Interviewer: The target is a DNA-binding MarR family transcriptional regulator from Pseudomonadota, and the binder is a 67-residue miniprotein.
Target sequence: MTEPKLSPAFPAGPISSEIARDCLFTRTRQLSRFLTAIYDDAFRPFGINAPQFSLLVLIVDLGPLTRSDLGRSNQHDRSTLTRNLQPLIAQGWVEETREAGDRRIRLLSLTERGNALLREAASAWQAAQARAKAQLGEHGARALMELAGTLPRRAG
Starting binder sequence: PWWAHYGLSDSELRRAARDPEFAERLRRRFRAALRALGEIDDDEDDEELADEIFEALMEDFIPEHLA

Computed backbone of the complex, before any changes:
């Protein structure tokens, strides 16, 4: 008699309900989608989304810098970075120019129009921050920031 | 759409997704548009960058289906 091959059936009942309710992976993704929508809504009048706004801010904070450096800092592969970056260049908010000392190096920076966009969108970001905090609650927002601050850095 | 800045249309991108010969012509037009706007120069590194941008555009535009 061979014991019937029991595929480890996923337990019905209490454990499957626990997973549906308590999975940290699922909840983290829900939270990310929820927050992203708040920021996307706030930025819609400016014709950008949350990832694009974050990219503009990163370029201001760290730039001028290469696409490789930006990809490393933003933890995106080159293709994902290009998809988010090229619309910003096409709109005239970001420029990419050759370095004076080495023409093989191209550096990203904000144009005057890009800087103006960030200044105009600053109040929209503050409103999104306030709405996100109101939805998370003060303790939820603080916990999120503490957790994010303690996580290991990812290699670029 | 942002690719309109470079003279590309949605119908051309859809055709390029299913017609490799047309895609190659469209890629060359895109490169020429980038150059005319001063976003790239006439060297190998910039041509490679232009091709990367075009490929990323196509991946964004038509993920798995042809129109």
């Amino acid at each position: 008699m061979t014991e019937p091959k029991l595929s480890p059936a996923f337990p019905a009942g209490p454990i499957s309900s626990e997973i549906a309710r308590d999975c940290l992976f699922t909840r983290t993704r829900q939270l990310s989608r929820f927050l992203t929508a708040i920021y996307d809504d706030a930025f819609r009048p400016f014709g950008i989304n949350a990832p694009q706004f974050s990219l503009l801010v990163l370029i201001v904070d760290l730039g001028p810098l290469t696409r490789s450096d930006l990809g490393r800092s933003n933890q995106h592969d080159r293709s994902t970075l290009t998809r988010n970056l090229q619309p910003l260049i096409a709109q005239g908010w970001v420029e990419e120019t050759r370095e004076a000392g080495d023409r093989r190096i191209r550096l990203l920076s904000l144009t005057e129009r890009g800087n103006a966009l960030l200044r105009e969108a600053a109040s929209a970001w503050q409103a999104a921050q306030a709405r996100a905090k109101a939805q998370l609650g003060e303790h939820g927002a603080r916990a999120l920031m503490e957790l994010a601050g303690t996580l290991p850095r990812r290699a670029g | 759409p942002w690719w309109a800045h470079y003279g590309l249309s949605d119908s051309e991108l859809r055709r390029a997704a299913r017609d490799p010969e047309f895609a190659e012509r469209l890629r060359r037009r895109f490169r020429a548009a980038l150059r005319a706007l001063g976003e790239i120069d006439d060297d190998e590194d910039d041509e490679e960058l232009a091709d990367e941008i075009f490929e990323a555009l196509m991946e964004d535009f038509i993920p798995e289906h042809l129109a």
Every structure and every outcome discussed here is computed by a model; none has been measured in a laboratory. The first candidate carries two substitutions in the binder, Glu39 to Gln and Ala56 to Leu. What do the original residues do?

Designer: Glu39 sits in a loop, where its backbone hydrogen-bonds to the target's Arg106. Ala56, on helix 4, makes a small contact with the target's Thr82. The pair is predicted to boost binding, so this becomes the best design so far. Leu56 now reaches Ser79, Thr82 and Arg83, and its backbone hydrogen-bonds to Arg83. Gln39 gives up the Arg106 bond and rests against Ile89. A larger nonpolar side chain probably fills space that alanine leaves open, though the two changes aren't tested apart.

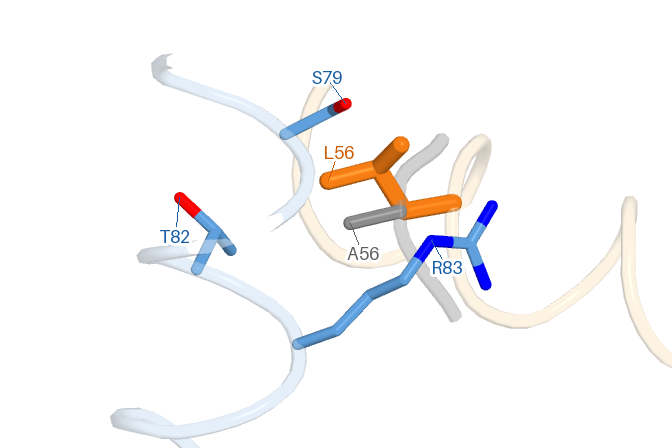
Ala56 to Leu, with the old side chain in gray, the new one in orange and the target's Ser79, Thr82 and Arg83 in blue. Only one of the repeated predictions is pictured each time, with dashes for its possible hydrogen bonds; some don't hold up in repeat predictions, and the text doesn't count them.

Interviewer: Next is a single substitution on helix 3 of the binder, Arg25 to Glu. What is at stake there?

Designer: Arg25 has no lasting contact with the target, so this reverses a charge away from the interface. Predicted binding is essentially unchanged, and the best design so far stays in place. Glu25 doesn't touch the target either, which probably explains the flat result.

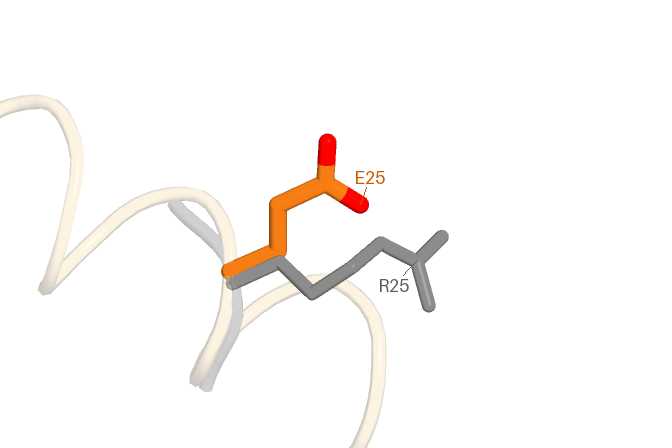
Arg25 to Glu on helix 3, with no target residue close enough to be drawn.

Interviewer: Now Asp60 to Ala, near the end of the binder's helix 4. What does the aspartate do?

Designer: It forms a salt bridge with the target's Arg83. The substitution is expected to hurt binding, and it isn't carried forward. Ala60 has no steady contact with the target. Alanine has no charge to offer an arginine, so the lost salt bridge is the likely cause.

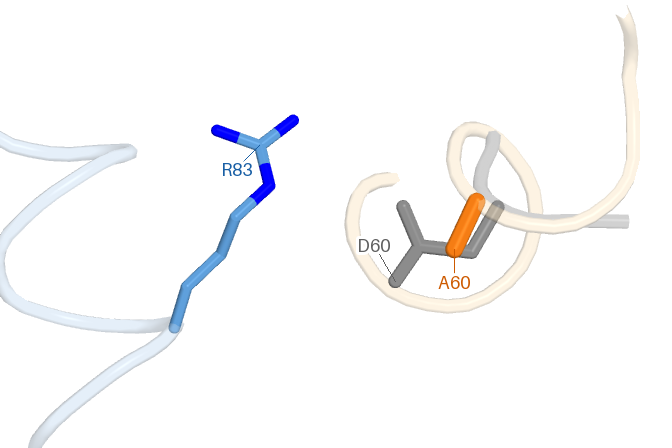
Asp60 to Ala, beside the target's Arg83.

Interviewer: The next candidate returns to position 56, with Leu56 to Arg. What would be replaced?

Designer: Leu56 lies against the target's Ser79, Thr82 and Arg83, with its backbone bonded to Arg83. Putting arginine there is predicted to diminish binding, so leucine stays. Arg56 still touches Ser79 and Thr82 but no longer Arg83. Two positive charges repel, which may be why that contact disappears.

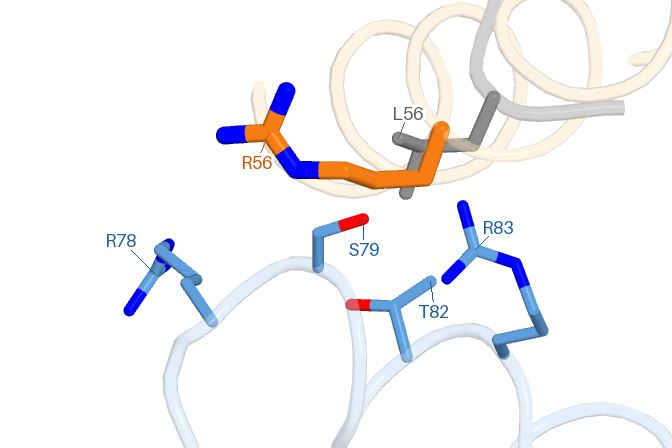
Leu56 to Arg, near the target's Arg78, Ser79, Thr82 and Arg83.

Interviewer: Here two substitutions come together, His5 to Tyr and Leu56 to Phe. What do those residues contribute?

Designer: His5, on helix 1, leans on the target's Ala90 and Gln91 and hydrogen-bonds to Gln91. Leu56 has the contacts just described. The model expects a large loss of binding, and the best design so far is kept. It can't place this candidate on the target with any confidence, so there are no new contacts to read. Both new side chains are bulky aromatics, and either may fit poorly; the pair doesn't say which.

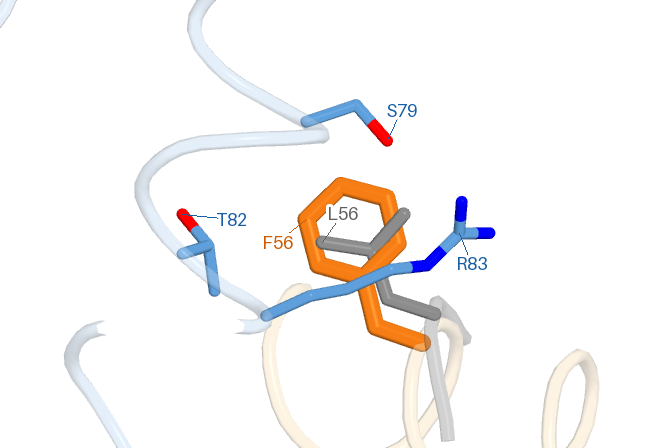
Leu56 to Phe, near the target's Ser79, Thr82 and Arg83.

Interviewer: Two acidic residues change next: Asp43 to Gly in the loop and Glu52 to Ser on helix 4. Which target residues do they meet?

Designer: Asp43 forms a salt bridge with the target's Arg98. Glu52 does the same with Arg78 and also lies against it. Together the changes are expected to hurt, and neither is adopted. Gly43 and Ser52 both lack a steady partner on the target. Two negative charges facing arginines are gone, a plausible reason for the drop, though their shares can't be separated.

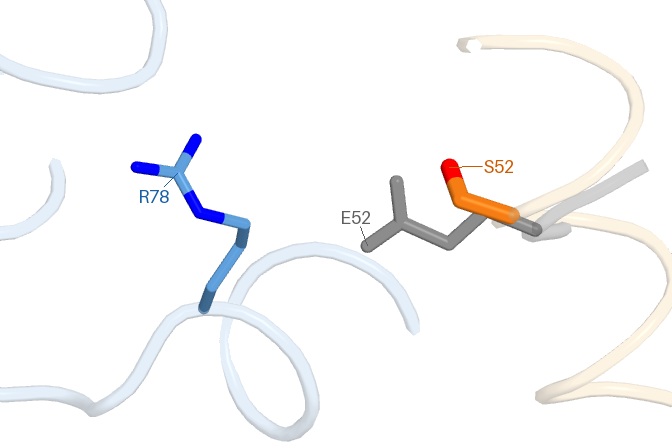
Glu52 to Ser, beside the target's Arg78.

Interviewer: The next candidate combines His5 to Tyr with Glu52 to Asp. What is there to gain or lose?

Designer: His5 has its contacts with Ala90 and Gln91, and Glu52 its salt bridge with Arg78. Predicted binding falls, so both original residues remain. Tyr5 still touches Ala90 but loses Gln91, while Asp52 no longer reaches Arg78. Aspartate carries the same charge on a shorter side chain, so reach may be the problem at 52. The change at 5 could also contribute.

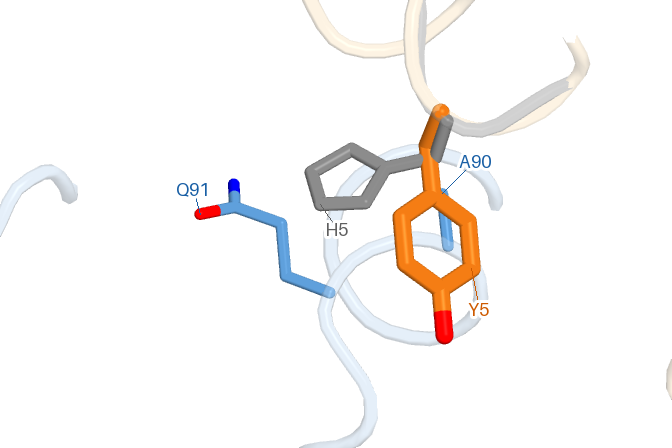
His5 to Tyr, near the target's Ala90 and Gln91.

Interviewer: Now one substitution on helix 1, Tyr6 to Glu. What does the tyrosine do?

Designer: Tyr6 hydrogen-bonds to the target's Gln86 and packs against Ala90. Replacing it is predicted to diminish binding severely, and the tyrosine is retained. The model no longer finds a trustworthy position for the binder. Glutamate swaps an aromatic ring for a charge beside a nonpolar alanine, a likely mismatch.

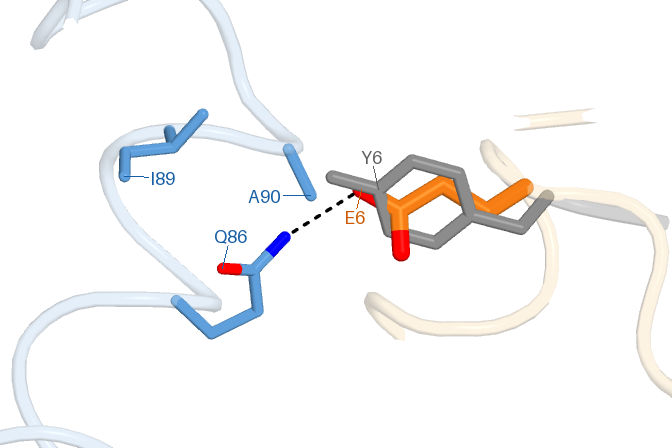
Tyr6 to Glu, near the target's Gln86, Ile89 and Ala90.

Interviewer: Position 5 comes up again, as His5 to Leu, together with Ile62 to Val on helix 4. What do the originals touch?

Designer: His5 contacts Ala90 and Gln91, including the hydrogen bond to Gln91. Ile62 has no steady contact with the target. This pair is expected to help, and it becomes the best design so far. Leu5 gives up the hydrogen bond but still covers both target residues, and Val62 remains out of contact. Elsewhere, the side chain of Gln39 now hydrogen-bonds to the backbone of Ile89. A nonpolar side chain probably suits Ala90 well, although the two substitutions aren't separated.

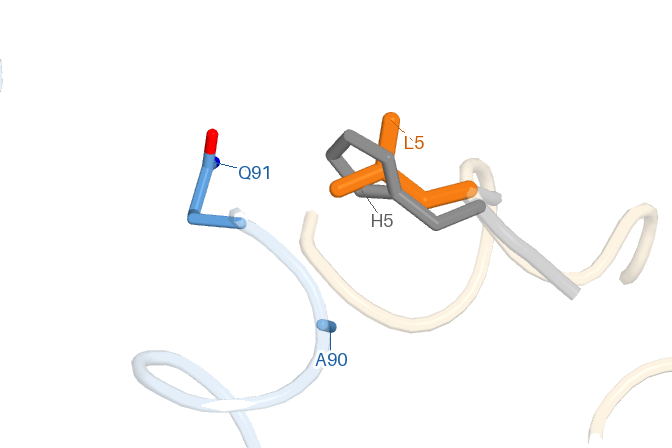
His5 to Leu, near the target's Ala90 and Gln91.

Interviewer: Two aspartates on helix 4 are lengthened next, Asp46 to Glu and Asp60 to Glu. Which partners are involved?

Designer: Asp46 forms salt bridges with the target's Arg98 and Arg106, and Asp60 with Arg83. Binding is predicted to weaken, so both aspartates stay. Yet all those salt bridges survive, and the neighbouring Asp43 and Asp45 even gain some, with Arg103 and Arg98 respectively. The contacts don't explain this result.

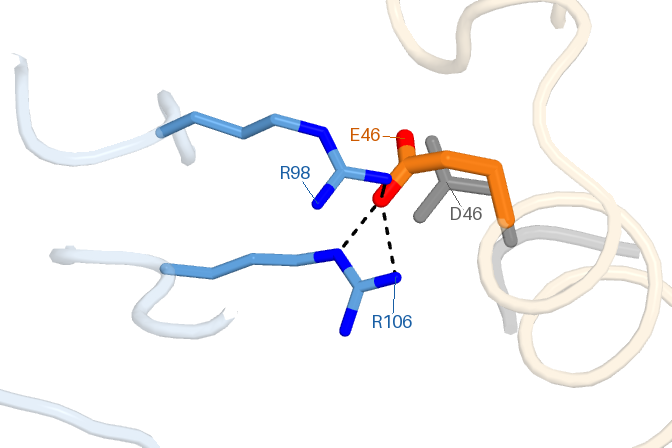
Asp46 to Glu, near the target's Arg98 and Arg106.

Interviewer: The next candidate changes the loop twice, Gln39 to Trp and Asp41 to Gln. What do those residues hold?

Designer: Gln39 lies against Ile89 and hydrogen-bonds to its backbone, while Asp41 forms salt bridges with Arg98 and Arg103. The predicted loss is large, and the loop is left as it was. No reliable pose emerges. Glutamine has no charge to pair with those arginines, and tryptophan is far bulkier than the residue it replaces; either could be responsible.

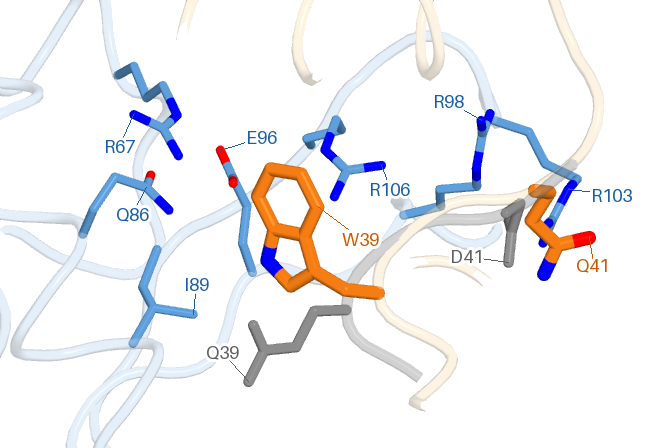
Gln39 to Trp and Asp41 to Gln, near target residues including Ile89, Arg98, Arg103 and Arg106.

Interviewer: Now a single substitution, Leu5 to Met. What does it put in play?

Designer: Leu5 rests on the target's Ala90 and Gln91. Methionine makes almost no difference to predicted binding, so leucine keeps its place. Met5 stays on Ala90 but loses Gln91, and Asp60 picks up a packing contact with Arg83. Both side chains are nonpolar and similar in size, which fits the near tie.

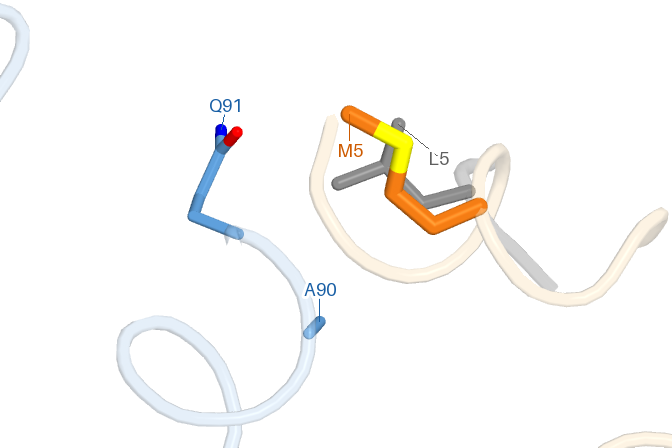
Leu5 to Met, near the target's Ala90 and Gln91.

Interviewer: Position 46 returns, alone this time, as Asp46 to Thr. What would the binder give up?

Designer: It would give up the salt bridges from Asp46 to the target's Arg98 and Arg106. Even so, the substitution is expected to help, and the result is the new best design so far. Thr46 packs against Arg106. Asp45 now forms a salt bridge with Arg98, and Asp43 packs on Arg98 and pairs with Arg103. The binder has many acidic residues here, so one fewer may ease their mutual repulsion while its neighbours still serve the arginines.

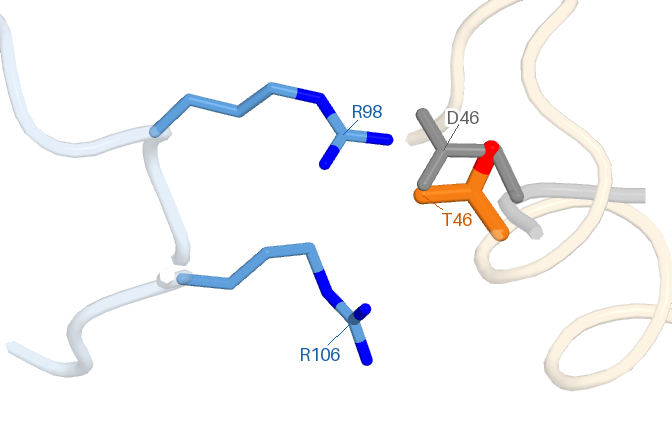
Asp46 to Thr, near the target's Arg98 and Arg106.

Interviewer: The neighbouring residue changes next, Asp45 to Phe, along with Leu56 to Met. What do they do now?

Designer: Asp45 forms salt bridges with Arg98 and Arg106; Leu56 packs on Ser79, Thr82 and Arg83. The model predicts a steep drop in binding, and neither change is kept. Phe45 only packs on Arg106, and Met56 loses Ser79. Asp41 and the backbone of Gln39 gain contacts with Arg106, but Asp43 loses its contacts with Arg98 and Arg103. Losing a negative charge among arginines is a likely factor, though position 56 changed too.

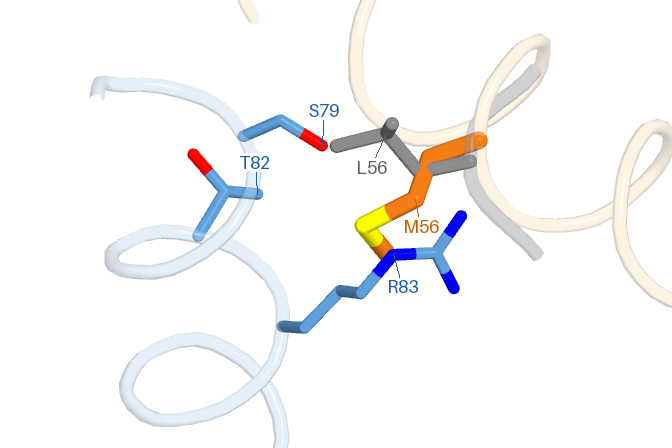
Leu56 to Met, near the target's Ser79, Thr82 and Arg83.

Interviewer: Next, Tyr6 to Leu is paired with Leu56 to Thr. What are the starting contacts?

Designer: Tyr6 has its hydrogen bond to Gln86 and its packing on Ala90, and Leu56 covers Ser79, Thr82 and Arg83. Together the substitutions are expected to hurt badly, so both positions revert. Leu6 has no steady contact, whereas Thr56 still touches all three of its target residues. Leucine can't make tyrosine's side-chain hydrogen bond, which points towards position 6 without proving it.

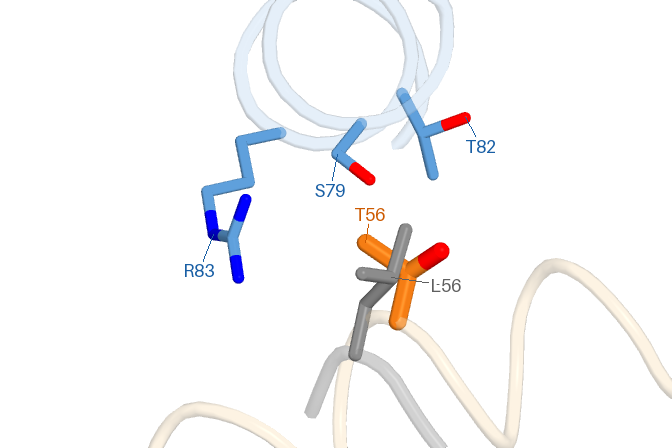
Leu56 to Thr, near the target's Ser79, Thr82 and Arg83.

Interviewer: This candidate has Leu5 to Arg and Glu52 to Tyr. What do they replace?

Designer: Leu5 packs on Ala90 and Gln91, and Glu52 pairs with Arg78. Predicted binding collapses, and the best design so far is unchanged. The pose is too uncertain to interpret. One change puts a charge where a nonpolar residue sat, and the other removes a charge that faces an arginine; both look unfavourable, but they can't be told apart.

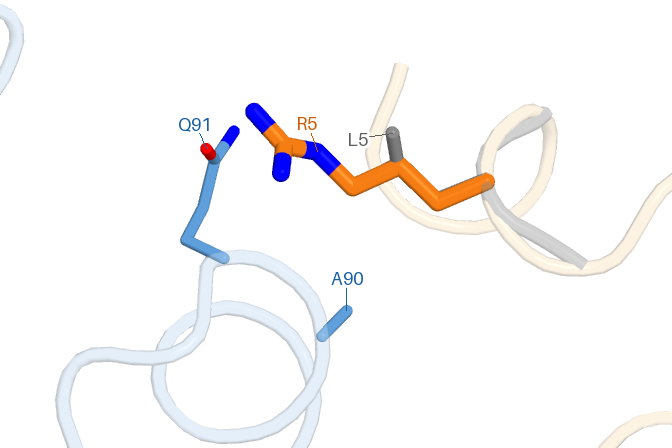
Leu5 to Arg, laid onto the earlier design's pose, near the target's Ala90 and Gln91.

Interviewer: Now Trp2 to Thr on helix 1, with Leu56 to Phe. What does the tryptophan reach?

Designer: Trp2 spreads over the target's Gln86, Pro87 and Ala90, while Leu56 keeps its usual three contacts. The pair is predicted to diminish binding drastically, and it is set aside. Again the model offers no dependable pose. Threonine is much smaller than tryptophan and probably can't cover the same surface, but Phe56 may share the blame.

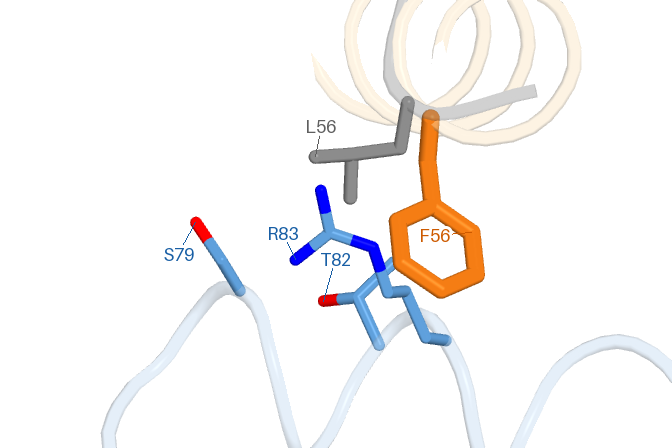
Leu56 to Phe, laid onto the earlier design's pose, near the target's Ser79, Thr82 and Arg83.

Interviewer: And Ile53 to Leu with Leu56 to Asp, both on helix 4?

Designer: Ile53 packs on the target's Gln86, and Leu56 on Ser79, Thr82 and Arg83. A large loss is expected here too, so neither is carried forward. The binder has no confident placement. Aspartate swaps a nonpolar side chain for a charged one, perhaps the greater disturbance, but the pair leaves that open.

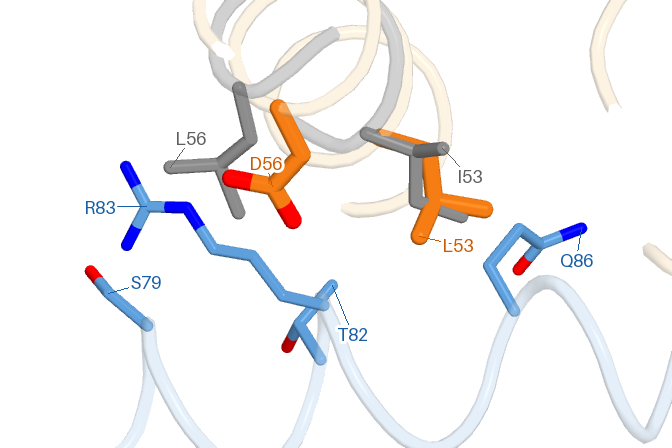
Ile53 to Leu and Leu56 to Asp, laid onto the earlier design's pose, near the target's Ser79, Thr82, Arg83 and Gln86.

Interviewer: Which design comes out on top?

Designer: The one reached with Asp46 to Thr. It also carries Glu39 to Gln, Ala56 to Leu, His5 to Leu and Ile62 to Val, and its predicted improvement over the starting binder is large.
Final binder sequence: PWWALYGLSDSELRRAARDPEFAERLRRRFRAALRALGQIDDDEDTEELADEIFELLMEDFVPEHLA

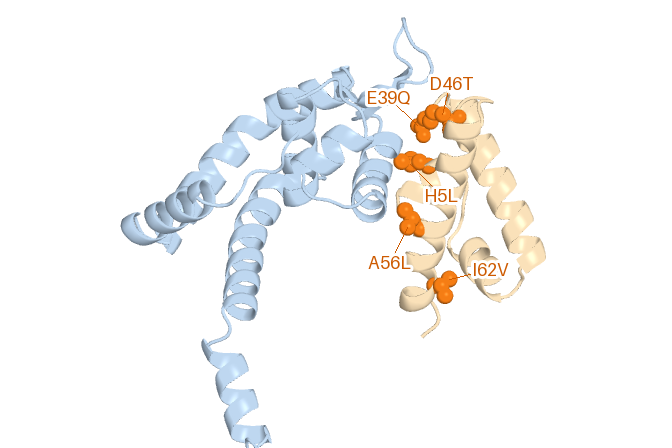
The whole final complex, with the target in pale blue, the binder in pale orange and the side chains that differ from the start as orange spheres.

Interviewer: So what does this target want from a binder?

Designer: The predictions favor two kinds of contact. On helix 1, Trp2 and Tyr6 cover the target's Gln86, Pro87 and Ala90. Tyr6 is the clearer case, since glutamate alone does great predicted harm there. Position 5 favors a medium-sized nonpolar residue, leucine or methionine; tyrosine and arginine appear only in losing pairs.

On helix 4, leucine is the favored choice at 56. Arginine alone is worse there, and phenylalanine, methionine, threonine and aspartate all fall in pairs that lose.

The other kind of contact is acidic. Asp41, Asp43 and Asp45 face Arg98, Arg103 and Arg106, Glu52 faces Arg78, and Asp60 faces Arg83. Only Asp60 has its value shown by a single substitution; the others rest on paired ones. More charge isn't always better, as threonine at 46 shows. What to avoid, then, is charge in place of Tyr6, arginine at 56, and loss of the acid at 60.